User: The target is the Actinomycete DNA-binding transcriptional repressor AcrR.

Target sequence: MRLGSHRTVLPTNLAAVPNRSAETRARIQECALKLFARNGYAATRVVDIAAAAGVSHMTFFRHFPTKEDVVLEDPFNPVIADLIAAQPLGLPVLERVRLGLLDSATELPEWAVAQTRERIRLAACEPALRDRFSAHLQATERCIVDRLIEQAADPLTASTATAACLAALRVALLDWGEHGDQTLNERIVAALGVLGPPRAAH

Starting minibinder: MTKKELFYAIRRELNERFYVMIMALRGLIDASDALGEGEKYELQRAVSQIGVAEFDDIVADIREEFIERGWLSESDPNDD

The predicted pose of the binder on its target:
């Protein structure tokens, strides 16, 4: 593949956010997730999504090379990295990652939280998506580590802290998806809390 | 049908043809016993990305031909 599998997008130019391409991508994803919920993931075709979003097939493929990418590509990877980067630099790298991930669940717009829950539900319930969901978390890991290194974190420390926090997050997300209840945020808080400072330090 | 309308009809036809081709190639990849699920996914992503790039190139060339003949202007839309 001549192009890389992932691209870190860090909009430091606020005039470029949102742009026409980003708005189209969001509309396609929203339409797709609604159709998945209404008709089922397997029964929903690319052509159905493109029609609902008012885009051509080529425009769909420009934003989502596969139907699976609608579920697995996380448009919030740059946002998550930004929330981690916003944590006080005086904190240990592990705490910056942990707190940034906790903030991502509470600082995102309500529609983004709802989309994330639906995408996690699909990833957990659809066998074809579960292995790829794990690989998608690896892409998120690389985005986070790259940002921490940009902030002068030691590379081994950044990689270790990020891997630990994402492993905890992955356990919480898959467990929630398989058992399906209203405690996702509690599971995320509990899982990341395992890696937090001792209670006396709070 | 005007010459401008003909350009957009050609673009619509190319879009349909490329979609059918991409889906046929992805179906061949899906049916393979030689590939693991990760390899199928990466190759299917690649096929879609290549197909979009080639579609865009062909449309751009045809658009330039119409513009050179005076049948389309630079200000006319080049998207869906």
């Amino acid at each position: 593949m001549r192009l890389g599998s992932h691209r870190t997008v860090l909009p430091t130019n606020l005039a470029a956010v949102p742009n026409r391409s980003a708005e189209t991508r969001a509309r396609i994803q929203e339409c797709a997730l609604k159709l998945f919920a209404r008709n089922g993931y397997a029964a929903t075709r690319v052509v159905d999504i493109a029609a609902a979003a008012g885009v051509s097939h080529m425009t769909f493929f420009r934003h989502f090379p596969t139907k699976e990418d609608v579920v697995l590509e996380d448009p919030f990877n740059p946002v998550i990295a930004d929330l981690i980067a916003a944590q006080p630099l005086g904190l240990p790298v592990l705490e910056r990652v942990r707190l940034g991930l906790l903030d991502s669940a509470t600082e995102l717009p309500e529609w983004a939280v709802a989309q994330t829950r639906e995408r996690i539900r699909l990833a957990a319930c659809e066998p074809a998506l579960r292995d790829r969901f794990s690989a998608h978390l690896q892409a998120t890991e690389r985005c986070i580590v790259d940002r921490l290194i940009e902030q002068a974190a030691d590379p081994l420390t950044a990689s270790t802290a990020t891997a630990a926090c994402l492993a905890a997050l992955r356990v919480a997300l898959l467990d929630w998806g398989e058992h399906g209840d209203q405690t996702l945020n509690e599971r995320i808080v509990a899982a990341l809390g395992v890696l937090g400072p001792p209670r006396a330090a709070h | 049908m005007t010459k401008k309308e003909l350009f957009y009809a050609i673009r619509r036809e190319l879009n349909e043809r490329f979609y059918v081709m991409i889906m046929a190639l992805r179906g061949l990849i899906d049916a393979s016993d030689a590939l693991g699920e990760g390899e199928k996914y990466e190759l299917q992503r690649a096929v879609s990305q290549i197909g979009v790039a080639e579609f865009d190139d062909i449309v751009a060339d045809i658009r330039e031909e119409f513009i050179e003949r005076g049948w389309l202007s630079e200000s006319d839309p080049n998207d869906d």

Everything said here about structures and binding is computed, not measured.

What happens to binding when the binder carries F18P+Y41Q+F55M+D80F?

Advisor: It probably deteriorates sharply, and no reliable complex is predicted. In the parent, F18 on helix 1 and F55 on helix 2 rest against target M58. Binder Y41 hydrogen-bonds to target D69 and touches R132, while the binder's terminal D80 hydrogen-bonds to target S56 and T59. Proline may disrupt helix 1, but the four effects can't be separated. The starting design remains the parent.

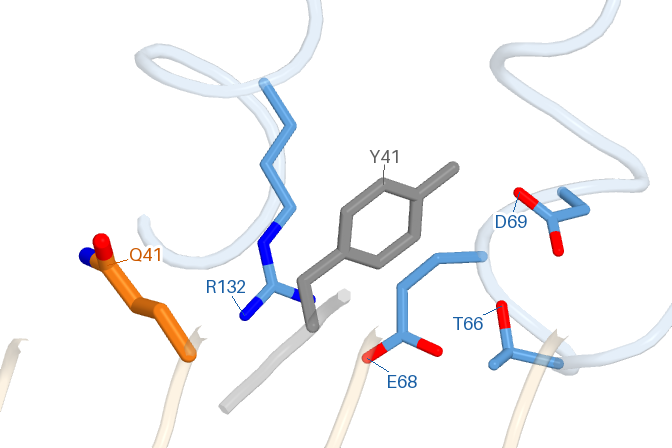
Y41Q laid onto the parent's pose near target T66, E68, D69 and R132, with the old side chain gray, the new one orange and target residues blue. Here and below, any dashes link polar atoms that lie close in one sampled model; the text follows the consensus of the predictions, so the two can differ.

User: I'm worried Y19V might wreck binding. Should I be?

Advisor: Yes, binding is predicted to worsen greatly, with no dependable pose. Y19, on binder helix 1, lies against target V46, H57 and F61. Valine is hydrophobic too, but probably too short to span that patch as the ring does. The parent keeps its tyrosine.

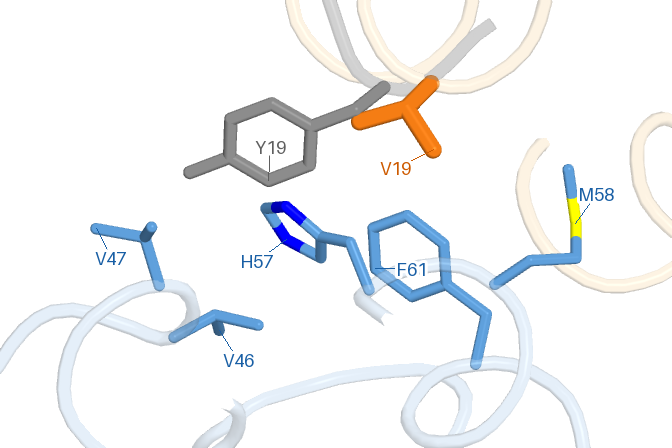
Y19V beside target V46, V47, H57, M58 and F61.

User: Classify R45Q as affinity-enhancing, affinity-reducing or neutral.

Advisor: Affinity-reducing, by prediction. R45, on binder helix 2, touches target P65 and forms salt bridges with D69 and E73. Glutamine still meets P65 and hydrogen-bonds to D69, but both bridges go. This acidic patch appears to prefer a positive partner, so R45 stays.

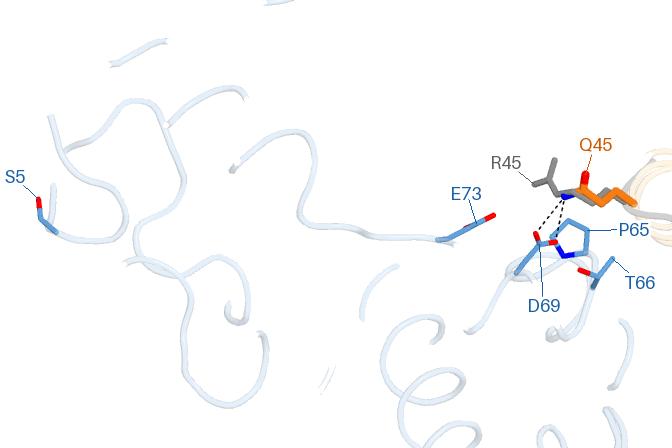
R45Q with target P65, T66, D69 and E73.

User: Gain, loss or no change from E16M+I22V+D56N+D80A?

Advisor: A large predicted loss, with no convincing placement of the binder. Its E16 only grazes target H57, but I22 sits against target M58 and F61, and valine is smaller. D56N removes the charge that pairs with target R62, and D80A removes a hydrogen-bonding side chain near target S56 and T59. Any of these could contribute, and none is kept.

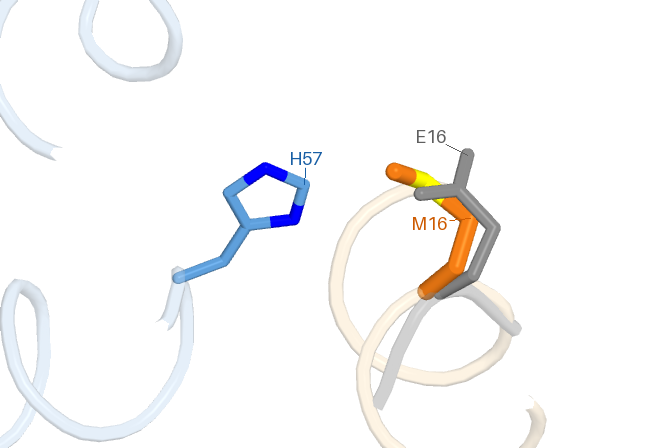
E16M laid onto the parent's pose beside target H57.

User: What does R26H do to binding?

Advisor: Binding probably improves. R26, on binder helix 1, hydrogen-bonds to the backbone of target P65 and leans on T66, whereas histidine only brushes them. New contacts appear elsewhere: binder M23 meets target F61, binder D30 forms a salt bridge with target R132, and binder E37 touches target D131. The shorter side chain may let the helices settle more favorably. This candidate becomes the parent.

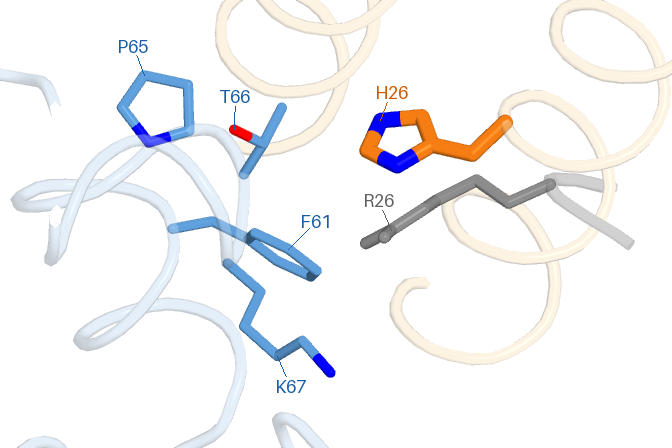
R26H near target F61, P65, T66 and K67.

User: Should I worry about F18L?

Advisor: No, it seems to leave predicted binding about level. Leucine rests on target M58 just as phenylalanine does, suggesting that this helix 1 position needs a greasy surface more than a ring. With no clear advantage, the parent keeps F18.

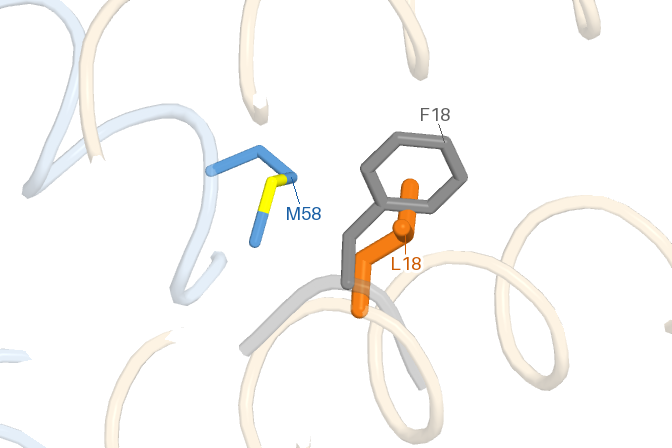
F18L beside target M58.

User: Is S48W affinity-enhancing, affinity-reducing or neutral?

Advisor: Strongly affinity-reducing in the prediction, which yields no trustworthy pose. S48, on binder helix 2, nestles against target F61 and P65 and hydrogen-bonds to the P65 backbone. Tryptophan lacks the hydroxyl and is probably far too bulky for so close an approach. It isn't carried forward.

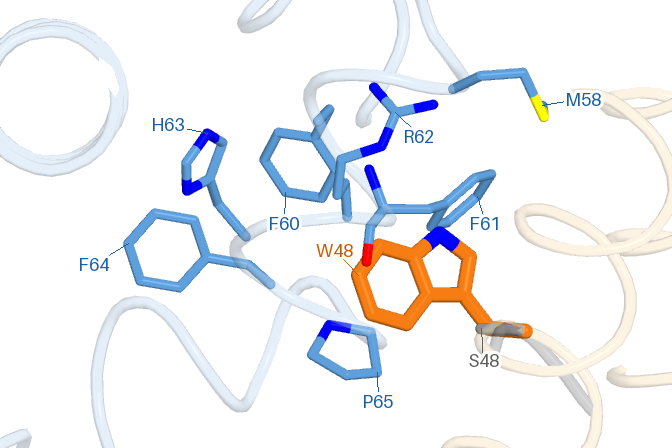
S48W laid onto the parent's pose near target M58, F61, R62 and P65.

User: Gain, loss or no change from Y19V+E42Q+R45E+D56E?

Advisor: A heavy predicted loss, with the bound arrangement uncertain. Y19V already fails alone in the starting design and may be enough. In addition, E42Q removes the charge pairing with target R142, and R45E puts an acid where the binder faces acidic target D69. D56E keeps its charge but lengthens the partner of target R62. The parent stands.

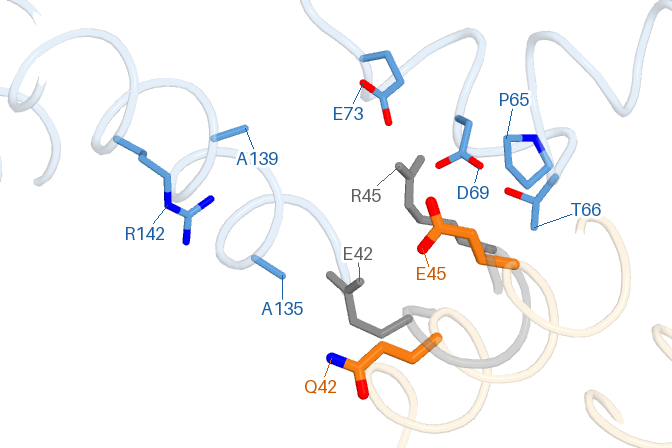
R45E and E42Q with target P65, D69, E73 and R142.

User: How does binding respond to Y19H+K40I+E42N+F55Y?

Advisor: It probably deteriorates. Binder H19 touches target V47 and H57, giving up tyrosine's contacts with V46 and F61. N42 loses the salt bridge to target R142, I40 loses a faint contact with target R132, and Y55 still rests on target M58. Binder Y41 also leaves target A135. The changes at 19 and 42 are plausible causes, though neither is isolated. The parent is unchanged.

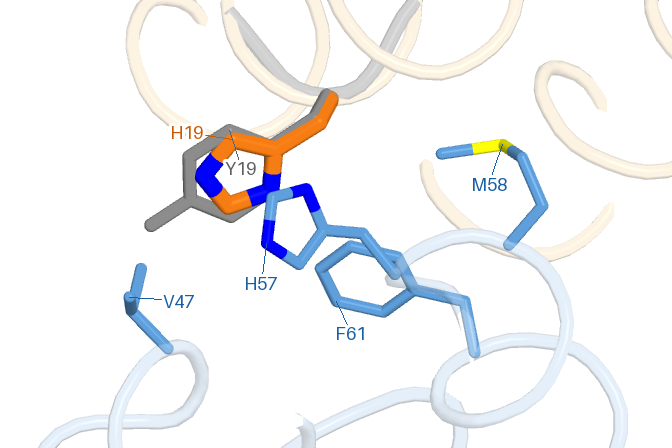
Y19H near target V47, H57, M58 and F61, with the old binder laid onto the new pose.

User: I'm worried about E16S+G38F+Q44D+F55M. Should I be?

Advisor: Yes, binding is predicted to worsen despite new contacts. Binder F38 reaches target A135, A139 and R142, and D44 turns a hydrogen bond with target R132 into a salt bridge. M55 stays on target M58, which binder V52 now touches too, while S16 loses a marginal contact with target H57.

However, binder M23 leaves target F61, binder Y41 stops pressing against target D69, and binder E37 sits near the like charge of target D131. These shifts may outweigh the additions. The candidate is dropped.

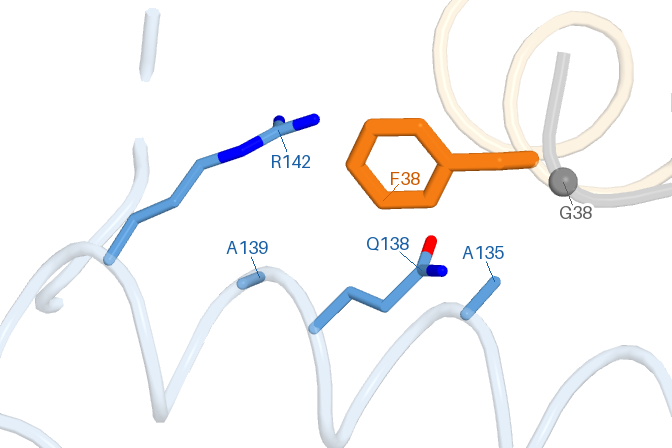
G38F with target A135, Q138, A139 and R142.

User: How would you classify E37Q for affinity?

Advisor: Neutral, as modelled. At this helix 2 position, glutamine keeps the contact with target D131 and replaces the salt bridge to target R132 with a hydrogen bond. The charge seems dispensable, perhaps because an acid here has both an attractive and a repulsive neighbor. E37 remains in the parent.

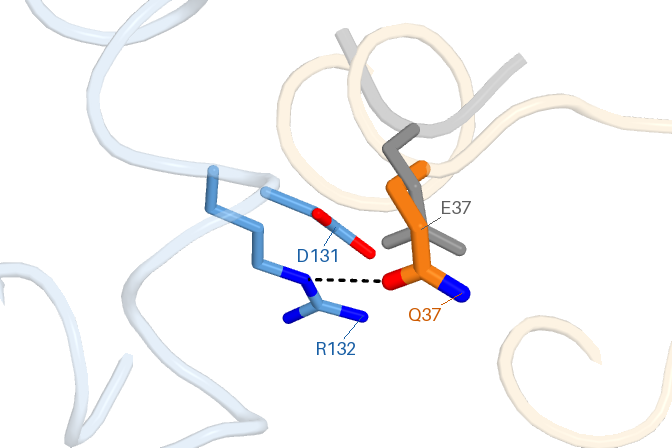
E37Q with target D131 and R132.

User: Gain, loss or no change from Q49I?

Advisor: Essentially no predicted change. Both side chains touch target P65 from helix 2. Elsewhere, binder D80 gains a contact with target S56 and binder Y41 loses one with target H136. Extra hydrophobicity at 49 seems to buy little, and the parent keeps glutamine.

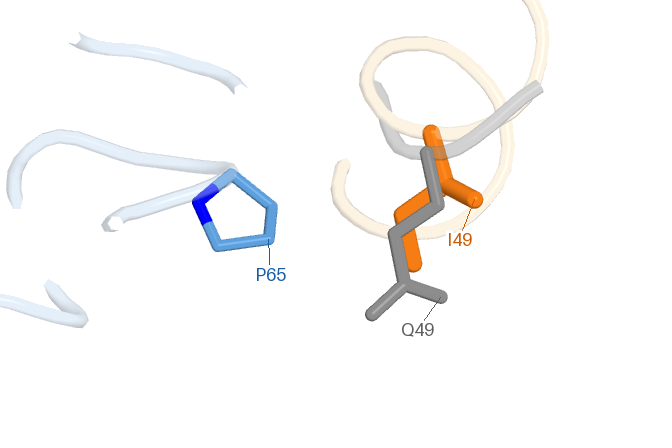
Q49I beside target P65.

User: What happens with N15D+H26R+E42Q+E54M?

Advisor: Binding probably stays level. Binder D15 keeps asparagine's hydrogen bonds to the backbone of target H57 and M58, adds one to the H57 side chain, and now leans on H57 instead of M58. Binder Y19 picks up target V47. The restored R26 touches target T66, while binder M23 again lacks its contact with target F61. Q42 loses the bridge to target R142, and position 54 stays clear of the target. Gains and losses may cancel, and nothing is adopted.

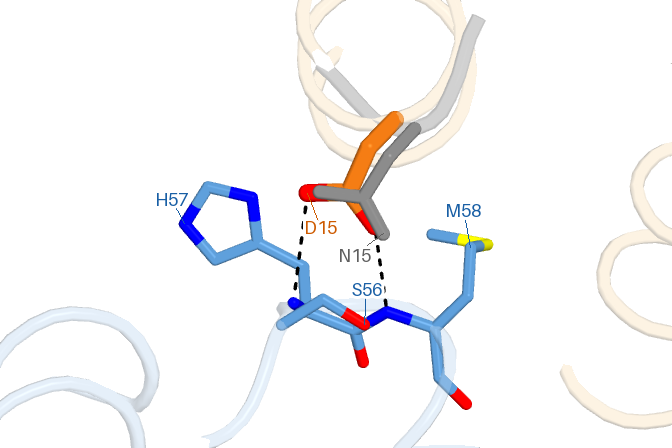
N15D with target S56, H57 and M58.

User: Might N15Q+Y19N+E37L+Q49N wreck binding?

Advisor: Yes, it is predicted to weaken severely. Binder Q15 hydrogen-bonds to target S56 instead of the H57 and M58 backbone. N19 contacts target H57 and M58 but abandons V46 and F61. L37 loses target D131 and R132, only skimming A128, while N49 stays on target P65.

The wider interface shifts too: binder I22 leaves target M58, binder D30 loses target R132, and binder R11 nears the like-charged target R62. Fresh contacts from binder M23 and H26 apparently can't compensate. The parent stays.

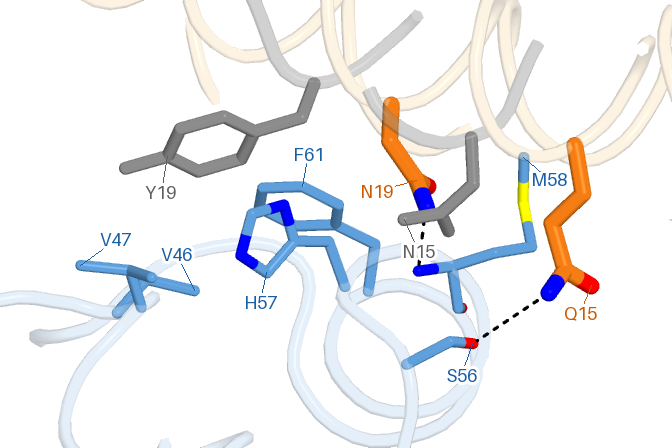
Y19N and N15Q near target V46, S56, H57, M58 and F61.

User: Classify Y19H+I22G+Y41L+E42A by its effect on affinity.

Advisor: Strongly affinity-reducing, by prediction. Here binder H19 keeps tyrosine's partners, but G22 has no side chain for target M58 and F61 and may loosen helix 1. The parent's Y41 hydrogen-bonds to target D69 and H136 and also touches L72, R132 and A135, whereas leucine retains only R132. Binder A42 loses the bridge to target R142. Both helices give up contacts, so no single mutation can be blamed, and none is kept.

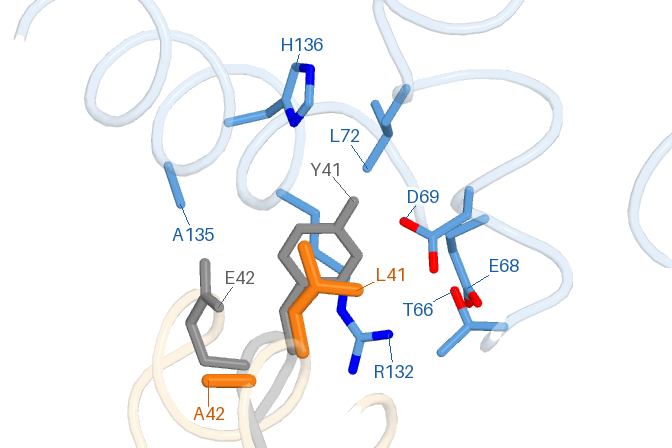
Y41L and E42A near target D69, L72, R132, A135 and H136.

User: Gain, loss or no change from I22K+V52A+F55H+D56N?

Advisor: A large predicted loss, with no well-defined complex. I22K brings a charge to hydrophobic target M58 and F61. V52A shrinks the side chain against target F61 and R62, F55H makes a partner of target M58 more polar, and D56N removes the charge facing target R62. Together they probably undermine the hydrophobic center of the interface. The parent is retained.

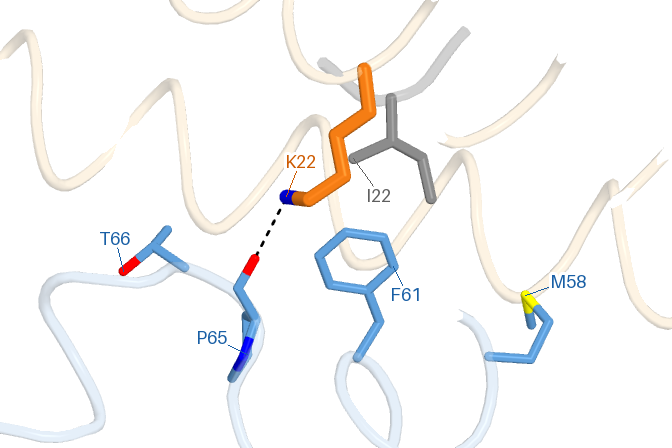
I22K near target M58, F61, P65 and T66.

User: What happens to binding with N15D+Y41H+S48T+Q49R?

Advisor: It probably improves. Binder D15 again adds a hydrogen bond to target H57 while holding the H57 and M58 backbone. H41 gives up target L72, A135 and H136, but keeps the D69 hydrogen bond and R132 contact and gains a hydrogen bond to T66. T48 preserves serine's contacts with target F61 and P65, including the backbone hydrogen bond, while R49 only grazes P65.

The added hydrogen bonds may help, but none of these mutations is tested alone, so the credit is shared. This candidate becomes the parent.

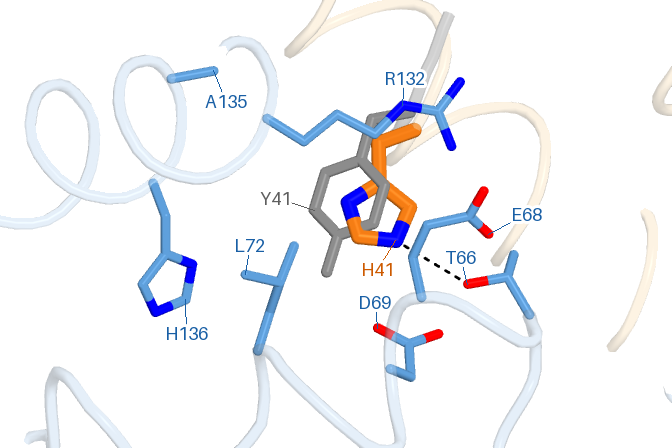
Y41H with target T66, D69, L72, R132, A135 and H136.

User: Which design is best overall, and what does this target want from a binder?

Advisor: That last candidate, which carries N15D+R26H+Y41H+S48T+Q49R relative to the start. It is predicted to bind far better than the starting design, with a confidently modelled interface.

Final sequence: MTKKELFYAIRRELDERFYVMIMALHGLIDASDALGEGEKHELQRAVTRIGVAEFDDIVADIREEFIERGWLSESDPNDD

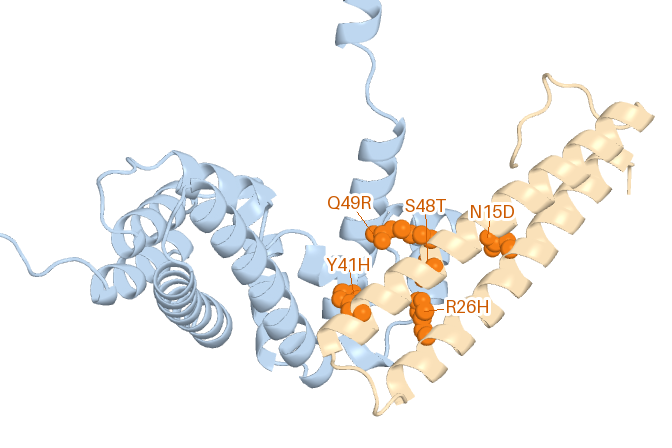
The final complex, with the target pale blue, the binder pale orange and side chains that differ from the start as orange spheres.

The predictions favor hydrophobic cover for target V46, M58 and F61, supplied by binder F18, Y19, I22, M23, V52 and F55. Tyrosine is the preferred residue tried at 19, while leucine also serves at 18. Binder position 48 suits a small hydroxyl-bearing side chain that can hydrogen-bond to the backbone of target P65.

Around that center, they favor matched polar partners: binder D15 at target H57 and M58, binder H41 at target T66 and D69, and a positive binder R45 facing target D69. Binder D30, E37 and Q44 engage target R132, and binder D56 pairs with target R62, though these pairings are less well tested. Histidine does better than arginine at binder position 26, apparently indirectly. Position 37 tolerates glutamine, and 49 accepts varied side chains.

The clearest things to avoid, on these predictions, are shrinking binder Y19, putting bulk at 48 and removing the charge at 45. Replacing I22 with something smaller or charged also looks risky, although that evidence comes only from combined mutations.